Side-chain substitutions in an antibody Fv directed at a bacterial SWIM zinc finger family protein

The site on this SWIM zinc finger family protein posed a problem of mixed chemistry. Aromatic and aliphatic side chains from its helices and an adjoining loop lay among arginines, lysines and glutamates, so an antibody had to cover greasy surface while accommodating the charges around it. Nothing was tested at the bench: all structures and all effects on binding were computed.

Target sequence: MDLMTFIGKSSEANIGKAIREFSFRPPRVEIVEERENLVKAYVSTSEGGNFAVMLSEDTASCGCRDNFQKGEICKHILVLVFHLIKERNP

Starting heavy and light variable domains: VH: QVQLVESGGGVVQPGRSLRLSCAASGFTVSKNVMHWVRQAPGKGLEWVALIFFTEGLRYYSDSVKGRFTISRDNSKNTLYLQLKSLRPDDTAVYYCVGPDFGPNGNLEDHWGQGTLVTVSS VL: DIQMTQSPSSLSASIGDRVTITCRASRHIGKFLNWYQHKPGRAPKLLIYETSRLQAGVPSRFSGSGSGTDFTFTISSLQPEDFATYYCQQFQEHAPAFGGGTKVDIK

This is the structural model for those sequences.
Amino acid sequence: MDLMTFIGKSSEANIGKAIREFSFRPPRVEIVEERENLVKAYVSTSEGGNFAVMLSEDTASCGCRDNFQKGEICKHILVLVFHLIKERNP
Amino acid sequence: QVQLVESGGGVVQPGRSLRLSCAASGFTVSKNVMHWVRQAPGKGLEWVALIFFTEGLRYYSDSVKGRFTISRDNSKNTLYLQLKSLRPDDTAVYYCVGPDFGPNGNLEDHWGQGTLVTVSS
Amino acid sequence: DIQMTQSPSSLSASIGDRVTITCRASRHIGKFLNWYQHKPGRAPKLLIYETSRLQAGVPSRFSGSGSGTDFTFTISSLQPEDFATYYCQQFQEHAPAFGGGTKVDIK
């Protein structure tokens, strides 16, 4: 799974919202399932909520309004993506 | 014990270039958001640039965009700011800043002591 | 872009005074606002993050409140070590900006 693909599909505004989450409190990311081409997690941000997020190869989903109703790569998806990149950085 | 140490400041002529360095210890540059912030003499604080821990995510203030480049070298645990086409109003103390999280998730805001850049004819 | 209007630009106060500083954002920034203390010859020090959250080791006489566009920083009883310049900083966007600063001097 190429995590950079999700970033490339994202708006600059949503990237910025996700970046700021790593500047205050660590975002809460609870990994439920992680396989080579699948990640399922619950994500909480500074604005609250606890959203189910799924990454599957080149697709992503989240239960928030921005993804569920608008089809965006929302800040919650990006928080999961950035969390995985941070954990995998040397 | 987190320590950020800036270096590379000095006196330079307008139009010249300079590279600032920020060496980190007790703190991993590749895993954190890193910033440069400057303060001109007698002026307030001005955010300059940030680099995220994800490859390719870098952002600049309008005052330096196109002239300055933020970068890092993960093998040296060092942040850089390349300053090109320097102007007298780039004269400032430049601070390296690395927000991080302690074991309890508390924000830890780490600042260097700064390095002075003076641009004068 | 988001402009931060900080007031006053300076004030004089006596030890024991209540000091109040305000910041106004040109657009709604939620709660994404920090307060810094800066003394000459030292690096700026984060006091309050996310509007009202006190940084570890910062005395309880410092507080912050507000949301959206209007924010307030208060020192409940000014101490000798509190004479400094104070800055608000927004970070609603990935390109943060500081307010112009408030210098707190001895009366």

Residues were numbered sequentially along each chain. In the starting model, heavy Phe52, Phe53, Thr54, Leu57 and Tyr59 covered a hydrophobic patch formed by target Met4, Ile15, Ile19, Phe22 and Phe82. Both chains surrounded target Phe24, while the light chain met target Arg20 and Arg25. Each variant was built on the running best, initially the starting design, and compared with it.

The first variant combined heavy Phe53 to Tyr with light Gln92 to Tyr and ranked far lower. Heavy Phe53 had rested against target Phe22, Phe82 and Lys86, and the backbone of light Gln92 had hydrogen-bonded to target Arg20. The variant could not be placed reliably on the target, so its contacts offered no explanation. Neither substitution was kept.

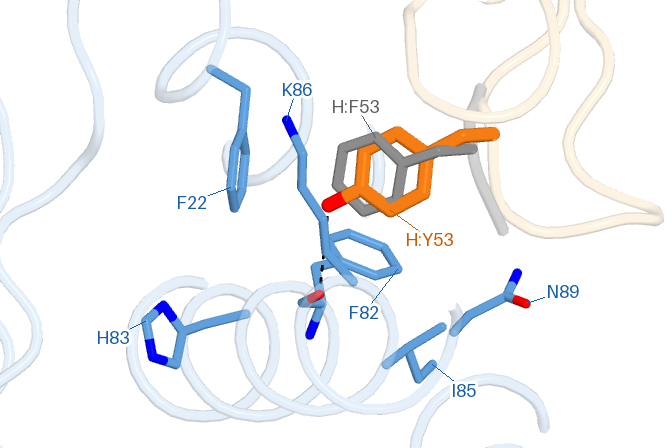
Heavy Phe53 to Tyr beside target Phe22, Phe82, Lys86 and Asn89, with the old side chain in gray, the new one in orange and target residues in blue. Dashes in these pictures mark polar contacts in a single prediction; the text counts only contacts that most of the models share.

Heavy Glu55 to Asp, together with heavy Pro99 to Ile, was predicted to be harmless but no real help. The shorter acid lost a marginal contact with target Met4, while the isoleucine packed against target Ser23, which the proline had only grazed. These small changes left the running best in place.

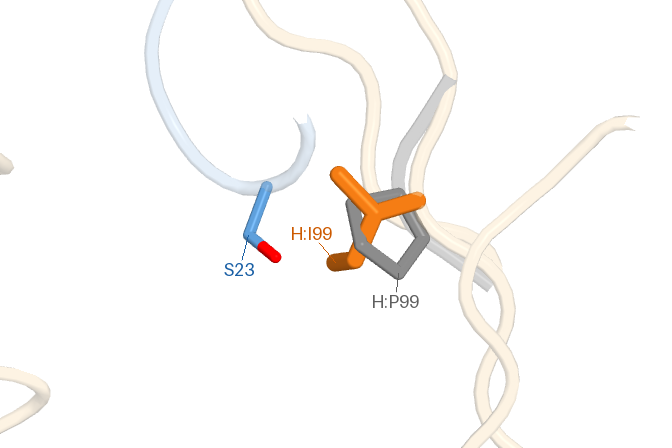
Heavy Pro99 to Ile beside target Ser23.

Heavy Glu55 to Arg was predicted to weaken binding and was discarded. Like the glutamate, the arginine only brushed target Met4. Elsewhere, heavy Lys31 and Val33 gained packing, but heavy Phe53 lost its backbone hydrogen bond to target Asn89 and light Tyr49 left target Phe24. The cost of reversing the charge may therefore have been indirect.

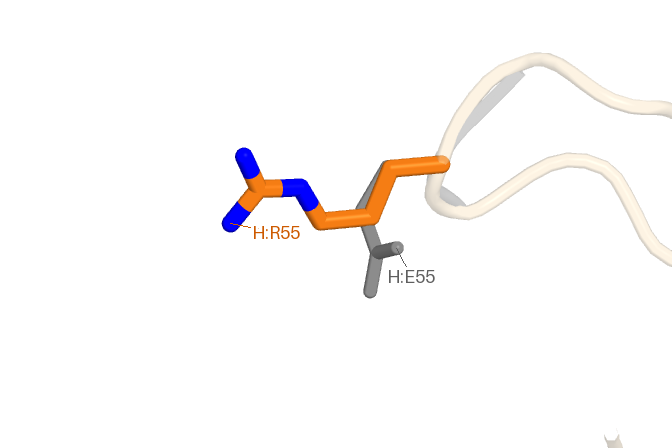
Heavy Glu55 to Arg, with no target residue near enough to be drawn.

With light Gln92 to Phe alone, the design ranked far lower and was set aside. The glutamine had offered a backbone hydrogen bond to target Arg20, and no dependable pose emerged for its replacement. The result suggested that an aromatic ring here could also have accounted for the first variant's fall.

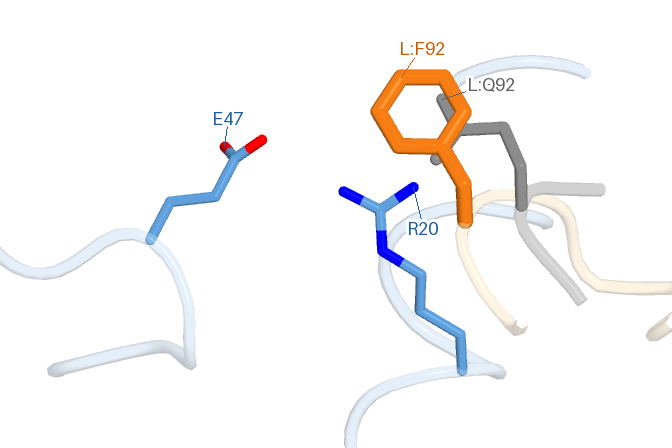
Light Gln92 to Phe beside target Arg20 and Glu47.

Light Phe32 to Tyr and light His94 to Pro were together predicted to improve binding, and both entered the running best. The tyrosine preserved the ring's packing on target Arg20 and added hydrogen bonds to target Ser46 and Glu47, as suited a hydroxyl at a polar rim. The proline settled against target Gly16, which the histidine had scarcely reached; a helical glycine leaves room for a compact ring to approach. Light Lys31 also gained a hydrogen bond to the backbone of target Ser46, and light Phe91 reached target Ser23. The credit could not be divided between the substitutions.

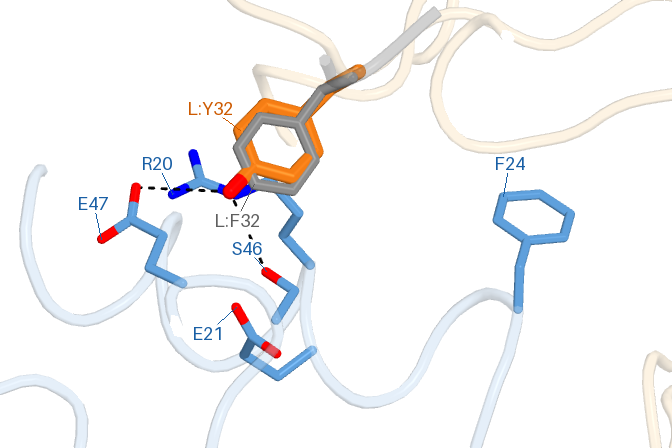
Light Phe32 to Tyr among target Arg20, Glu21, Ser46 and Glu47.

Pairing heavy Leu107 to Phe with light Tyr32 to Gln was predicted to be very harmful, and neither was retained. The leucine had lain against target Phe24, and the tyrosine had linked target Arg20, Ser46 and Glu47. The new pose was too uncertain to interpret, leaving crowding near target Phe24 and loss of the tyrosine ring as possible causes.

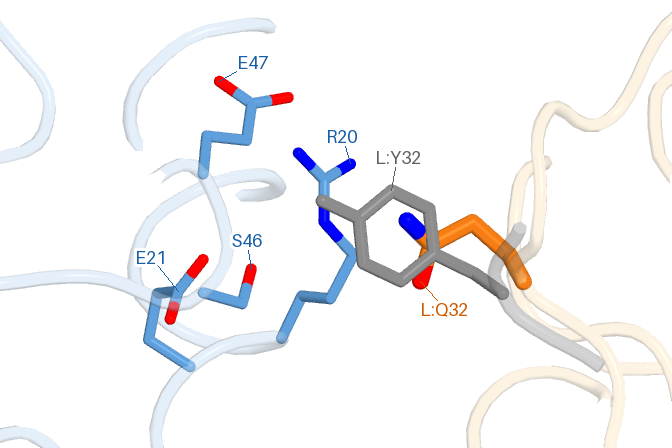
Light Tyr32 to Gln, laid onto the earlier design's pose, with target Arg20, Glu21, Ser46 and Glu47.

Light Phe91 to Tyr ranked lower and was not adopted. The ring still packed on target Arg20 and Phe24 but no longer on target Ser23. The added hydroxyl formed no hydrogen bond to the target, and so apparently offered nothing in return.

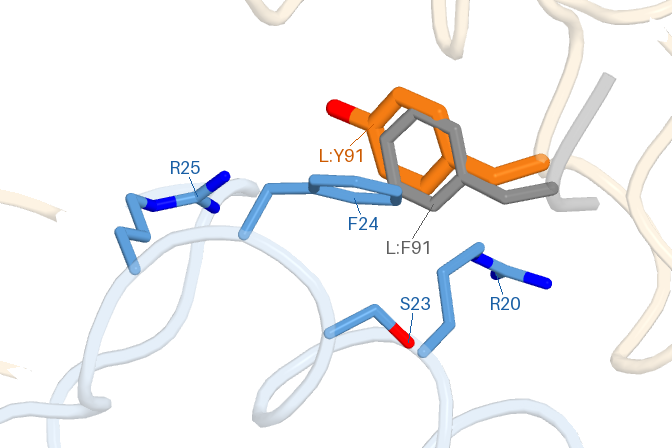
Light Phe91 to Tyr beside target Arg20, Ser23 and Phe24.

Light Gln92 to Phe, now made alongside light Tyr32 and Pro94, was predicted to leave binding about the same and was not carried forward. The backbone hydrogen bond to target Arg20 survived, while the side-chain hydrogen bond that the glutamine had acquired gave way to ring packing. Light Phe91 lost contact with that arginine, and light Arg53 gained packing on target Arg25. The contrast with the earlier result suggested that tolerance of this ring depended on its neighbours.

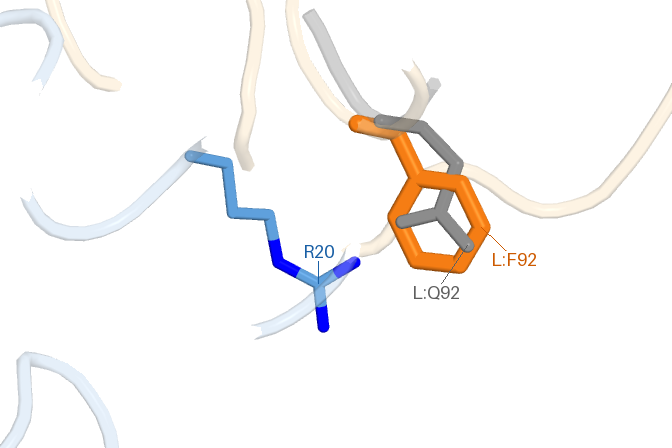
Light Gln92 to Phe beside target Arg20.

A variant carrying light Tyr49 to Met and light Pro94 to Ser was predicted to impair binding. The methionine held on to target Phe24 but lacked the tyrosine's packing on target Arg25, and the serine made only glancing contact with target Gly16. Light Phe91 also left target Ser23, and light Gln92 lost its side-chain hydrogen bond to target Arg20. Either ring might have mattered by holding a snug fit, and both were left in place.

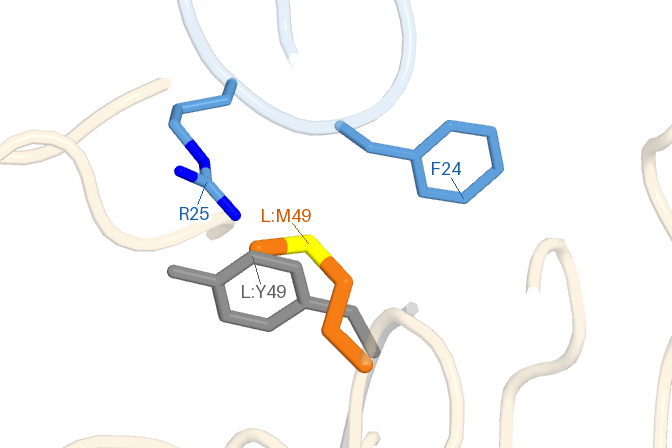
Light Tyr49 to Met beside target Phe24 and Arg25.

Light Lys31 to Thr was predicted to be harmful, so the lysine stayed. It had hydrogen-bonded to the backbone of target Ser46, whereas the threonine made no lasting contact. The shorter side chain probably could not span the gap.

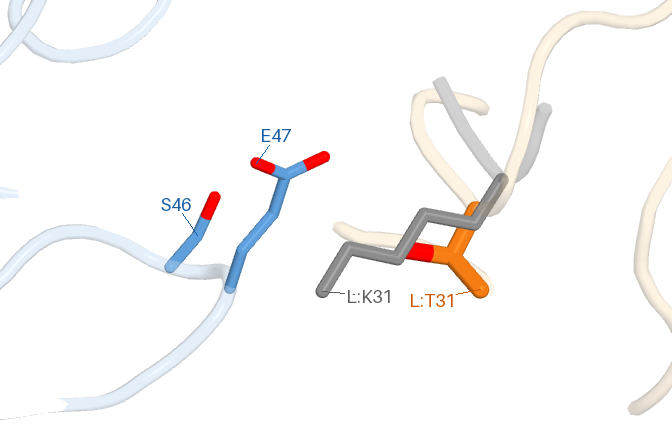
Light Lys31 to Thr near target Ser46 and Glu47.

Light Glu50 to Ser with light Gln92 to Trp ranked far lower and was rejected. The serine traded a salt bridge with target Arg25 for a hydrogen bond to target Ser46. The tryptophan packed on target Arg20, keeping the backbone hydrogen bond but not the side-chain one. Light Tyr32 gained contacts with target Glu21, but it and light Lys31 lost their hydrogen bonds to target Ser46, and heavy Phe101 left target Phe24. Removing the acid plausibly hurt, since light Arg53 had placed a like charge near target Arg25, although the bulky indole could have contributed.

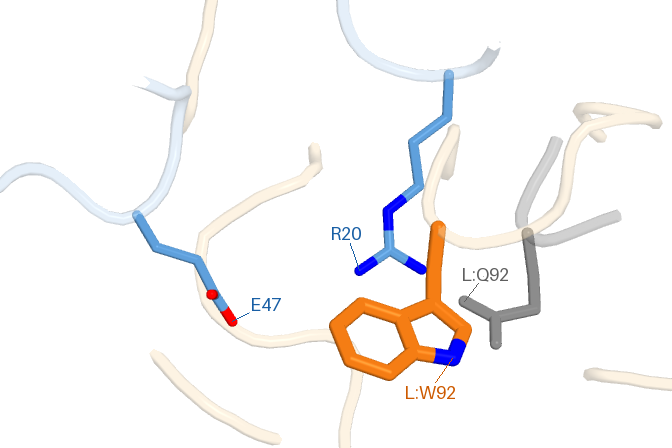
Light Gln92 to Trp beside target Arg20 and Glu47.

Heavy Thr54 to Val was predicted to strengthen binding and joined the running best. The valine maintained packing on target Met4 and Phe82 and extended it to target Ile85. The two side chains have nearly the same shape, so the gain likely came from replacing a hydroxyl with a methyl group in nonpolar surroundings.

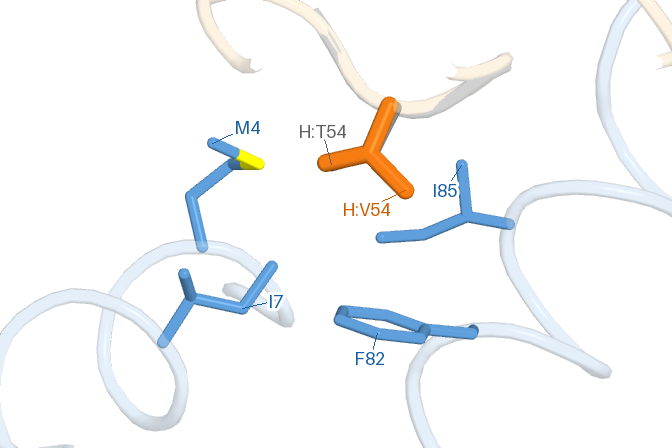
Heavy Thr54 to Val among target Met4, Ile7, Phe82 and Ile85.

Heavy Gly105 to Asp plus light Glu93 to Arg was predicted to be helpful, and both were carried forward. The aspartate packed on target Pro26, which the glycine had hardly met. The arginine lay along target Ala13, Gly16 and Lys17, where the glutamate had found no stable contact. Light Pro94 also reached target Ile19, although light Phe91 lost its packing on target Arg20 and light Gln92 its side-chain hydrogen bond. Neither new charge formed a salt bridge with the target, so added packing was the likelier benefit, with neither substitution tested alone.

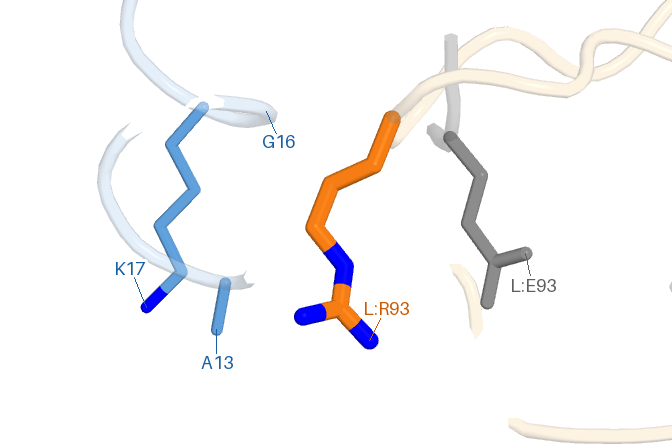
Light Glu93 to Arg along target Ala13, Gly16 and Lys17.

When heavy Gly56 to Ser accompanied heavy Leu107 to Ile, the design ranked lower, and both were dropped. The serine skimmed target Met4, and the isoleucine packed on target Phe24, from which the leucine had by then drifted. Heavy Val54 gained target Ile7, but light Tyr32, Tyr49 and Arg93 lost packing on target Ser46, Phe24 and Ala13, respectively. The local gains appeared to be outweighed by these light-chain losses.

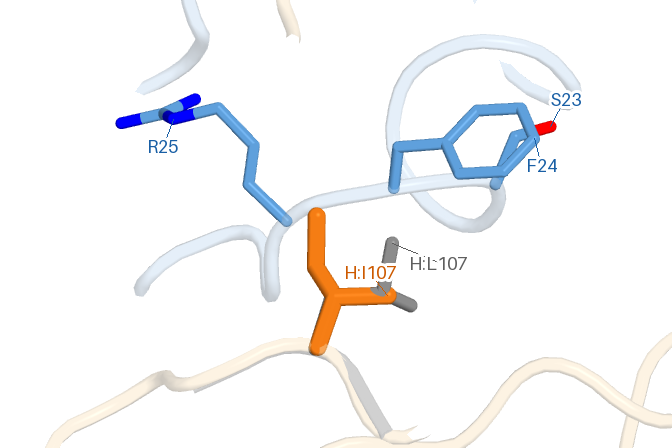
Heavy Leu107 to Ile beside target Ser23, Phe24 and Arg25.

Heavy Asn32 to Leu and heavy Leu57 to Asn were jointly predicted to weaken binding greatly and were not kept. At heavy position 32, a faint contact with target Lys86 became an equally faint one with target Phe22. Heavy Leu57 had packed on target Ile15 and Phe82, whereas the asparagine merely grazed target Ile15 and Ile19. Heavy Ser30 and Lys31 also lost hydrogen bonds to target Lys86, Asn89 and Pro90. An amide probably suited the hydrophobic patch poorly, but the new leucine might equally have disturbed heavy CDR1.

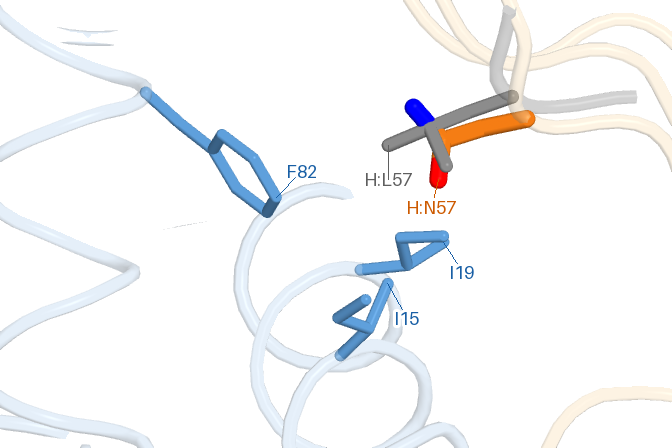
Heavy Leu57 to Asn near target Ile15, Ile19 and Phe82.

Light Phe91 to Tyr, repeated on the newer running best, ranked about level with it and did not replace it. The ring kept target Phe24 and exchanged target Ser23 for Arg20, amid offsetting gains and losses elsewhere. Again the hydroxyl found no partner on the target, and the contacts did not explain why it cost less this time.

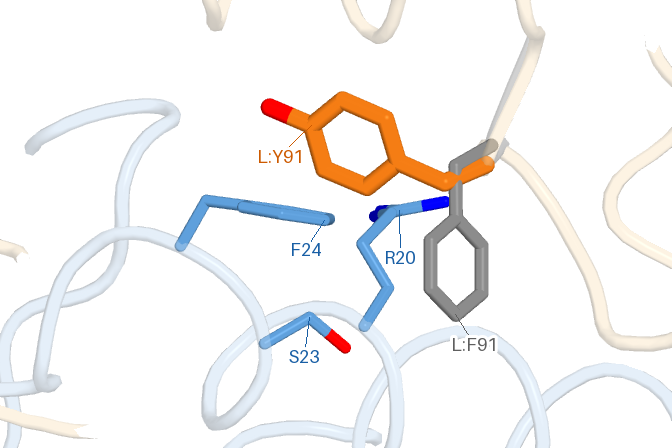
Light Phe91 to Tyr beside target Arg20, Ser23 and Phe24.

The best design overall carried heavy Thr54 to Val and Gly105 to Asp, with light Phe32 to Tyr, Glu93 to Arg and His94 to Pro. It ranked far higher than the starting design, and its interface was modelled with confidence.

Final sequences: VH: QVQLVESGGGVVQPGRSLRLSCAASGFTVSKNVMHWVRQAPGKGLEWVALIFFVEGLRYYSDSVKGRFTISRDNSKNTLYLQLKSLRPDDTAVYYCVGPDFGPNDNLEDHWGQGTLVTVSS VL: DIQMTQSPSSLSASIGDRVTITCRASRHIGKYLNWYQHKPGRAPKLLIYETSRLQAGVPSRFSGSGSGTDFTFTISSLQPEDFATYYCQQFQRPAPAFGGGTKVDIK

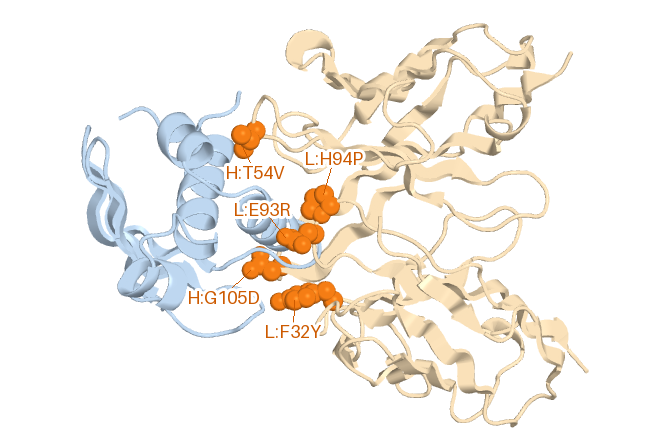
The whole final complex, with the target in pale blue, the binder in pale orange and the side chains that differ from the start as orange spheres.

The predictions favored nonpolar cover for the target patch around Phe22 and Phe82, supplied by heavy Phe52, Phe53, Val54 and Leu57, with heavy Ser30 and Lys31 hydrogen-bonding to the target's C-terminal end. They favored rings around target Phe24, from heavy Phe101 and light Tyr49 and Phe91. At the polar rim, the preferred design used a hydroxyl-bearing ring at light 32 and a long donor at light 31 for target Ser46, and an acid at light 50 for target Arg25. Light Arg93 and Pro94 fitted along the target helix at Gly16, and heavy Asp105 met target Pro26. Of these choices, only heavy Val54 and light Lys31 were supported by single substitutions. The predictions argued against arginine at heavy 55, threonine at light 31 and, less certainly, a polar side chain at heavy 57. Tyrosine at light 91 and aromatic rings at light 92 were at best neutral and, in some backgrounds, were predicted to impair binding.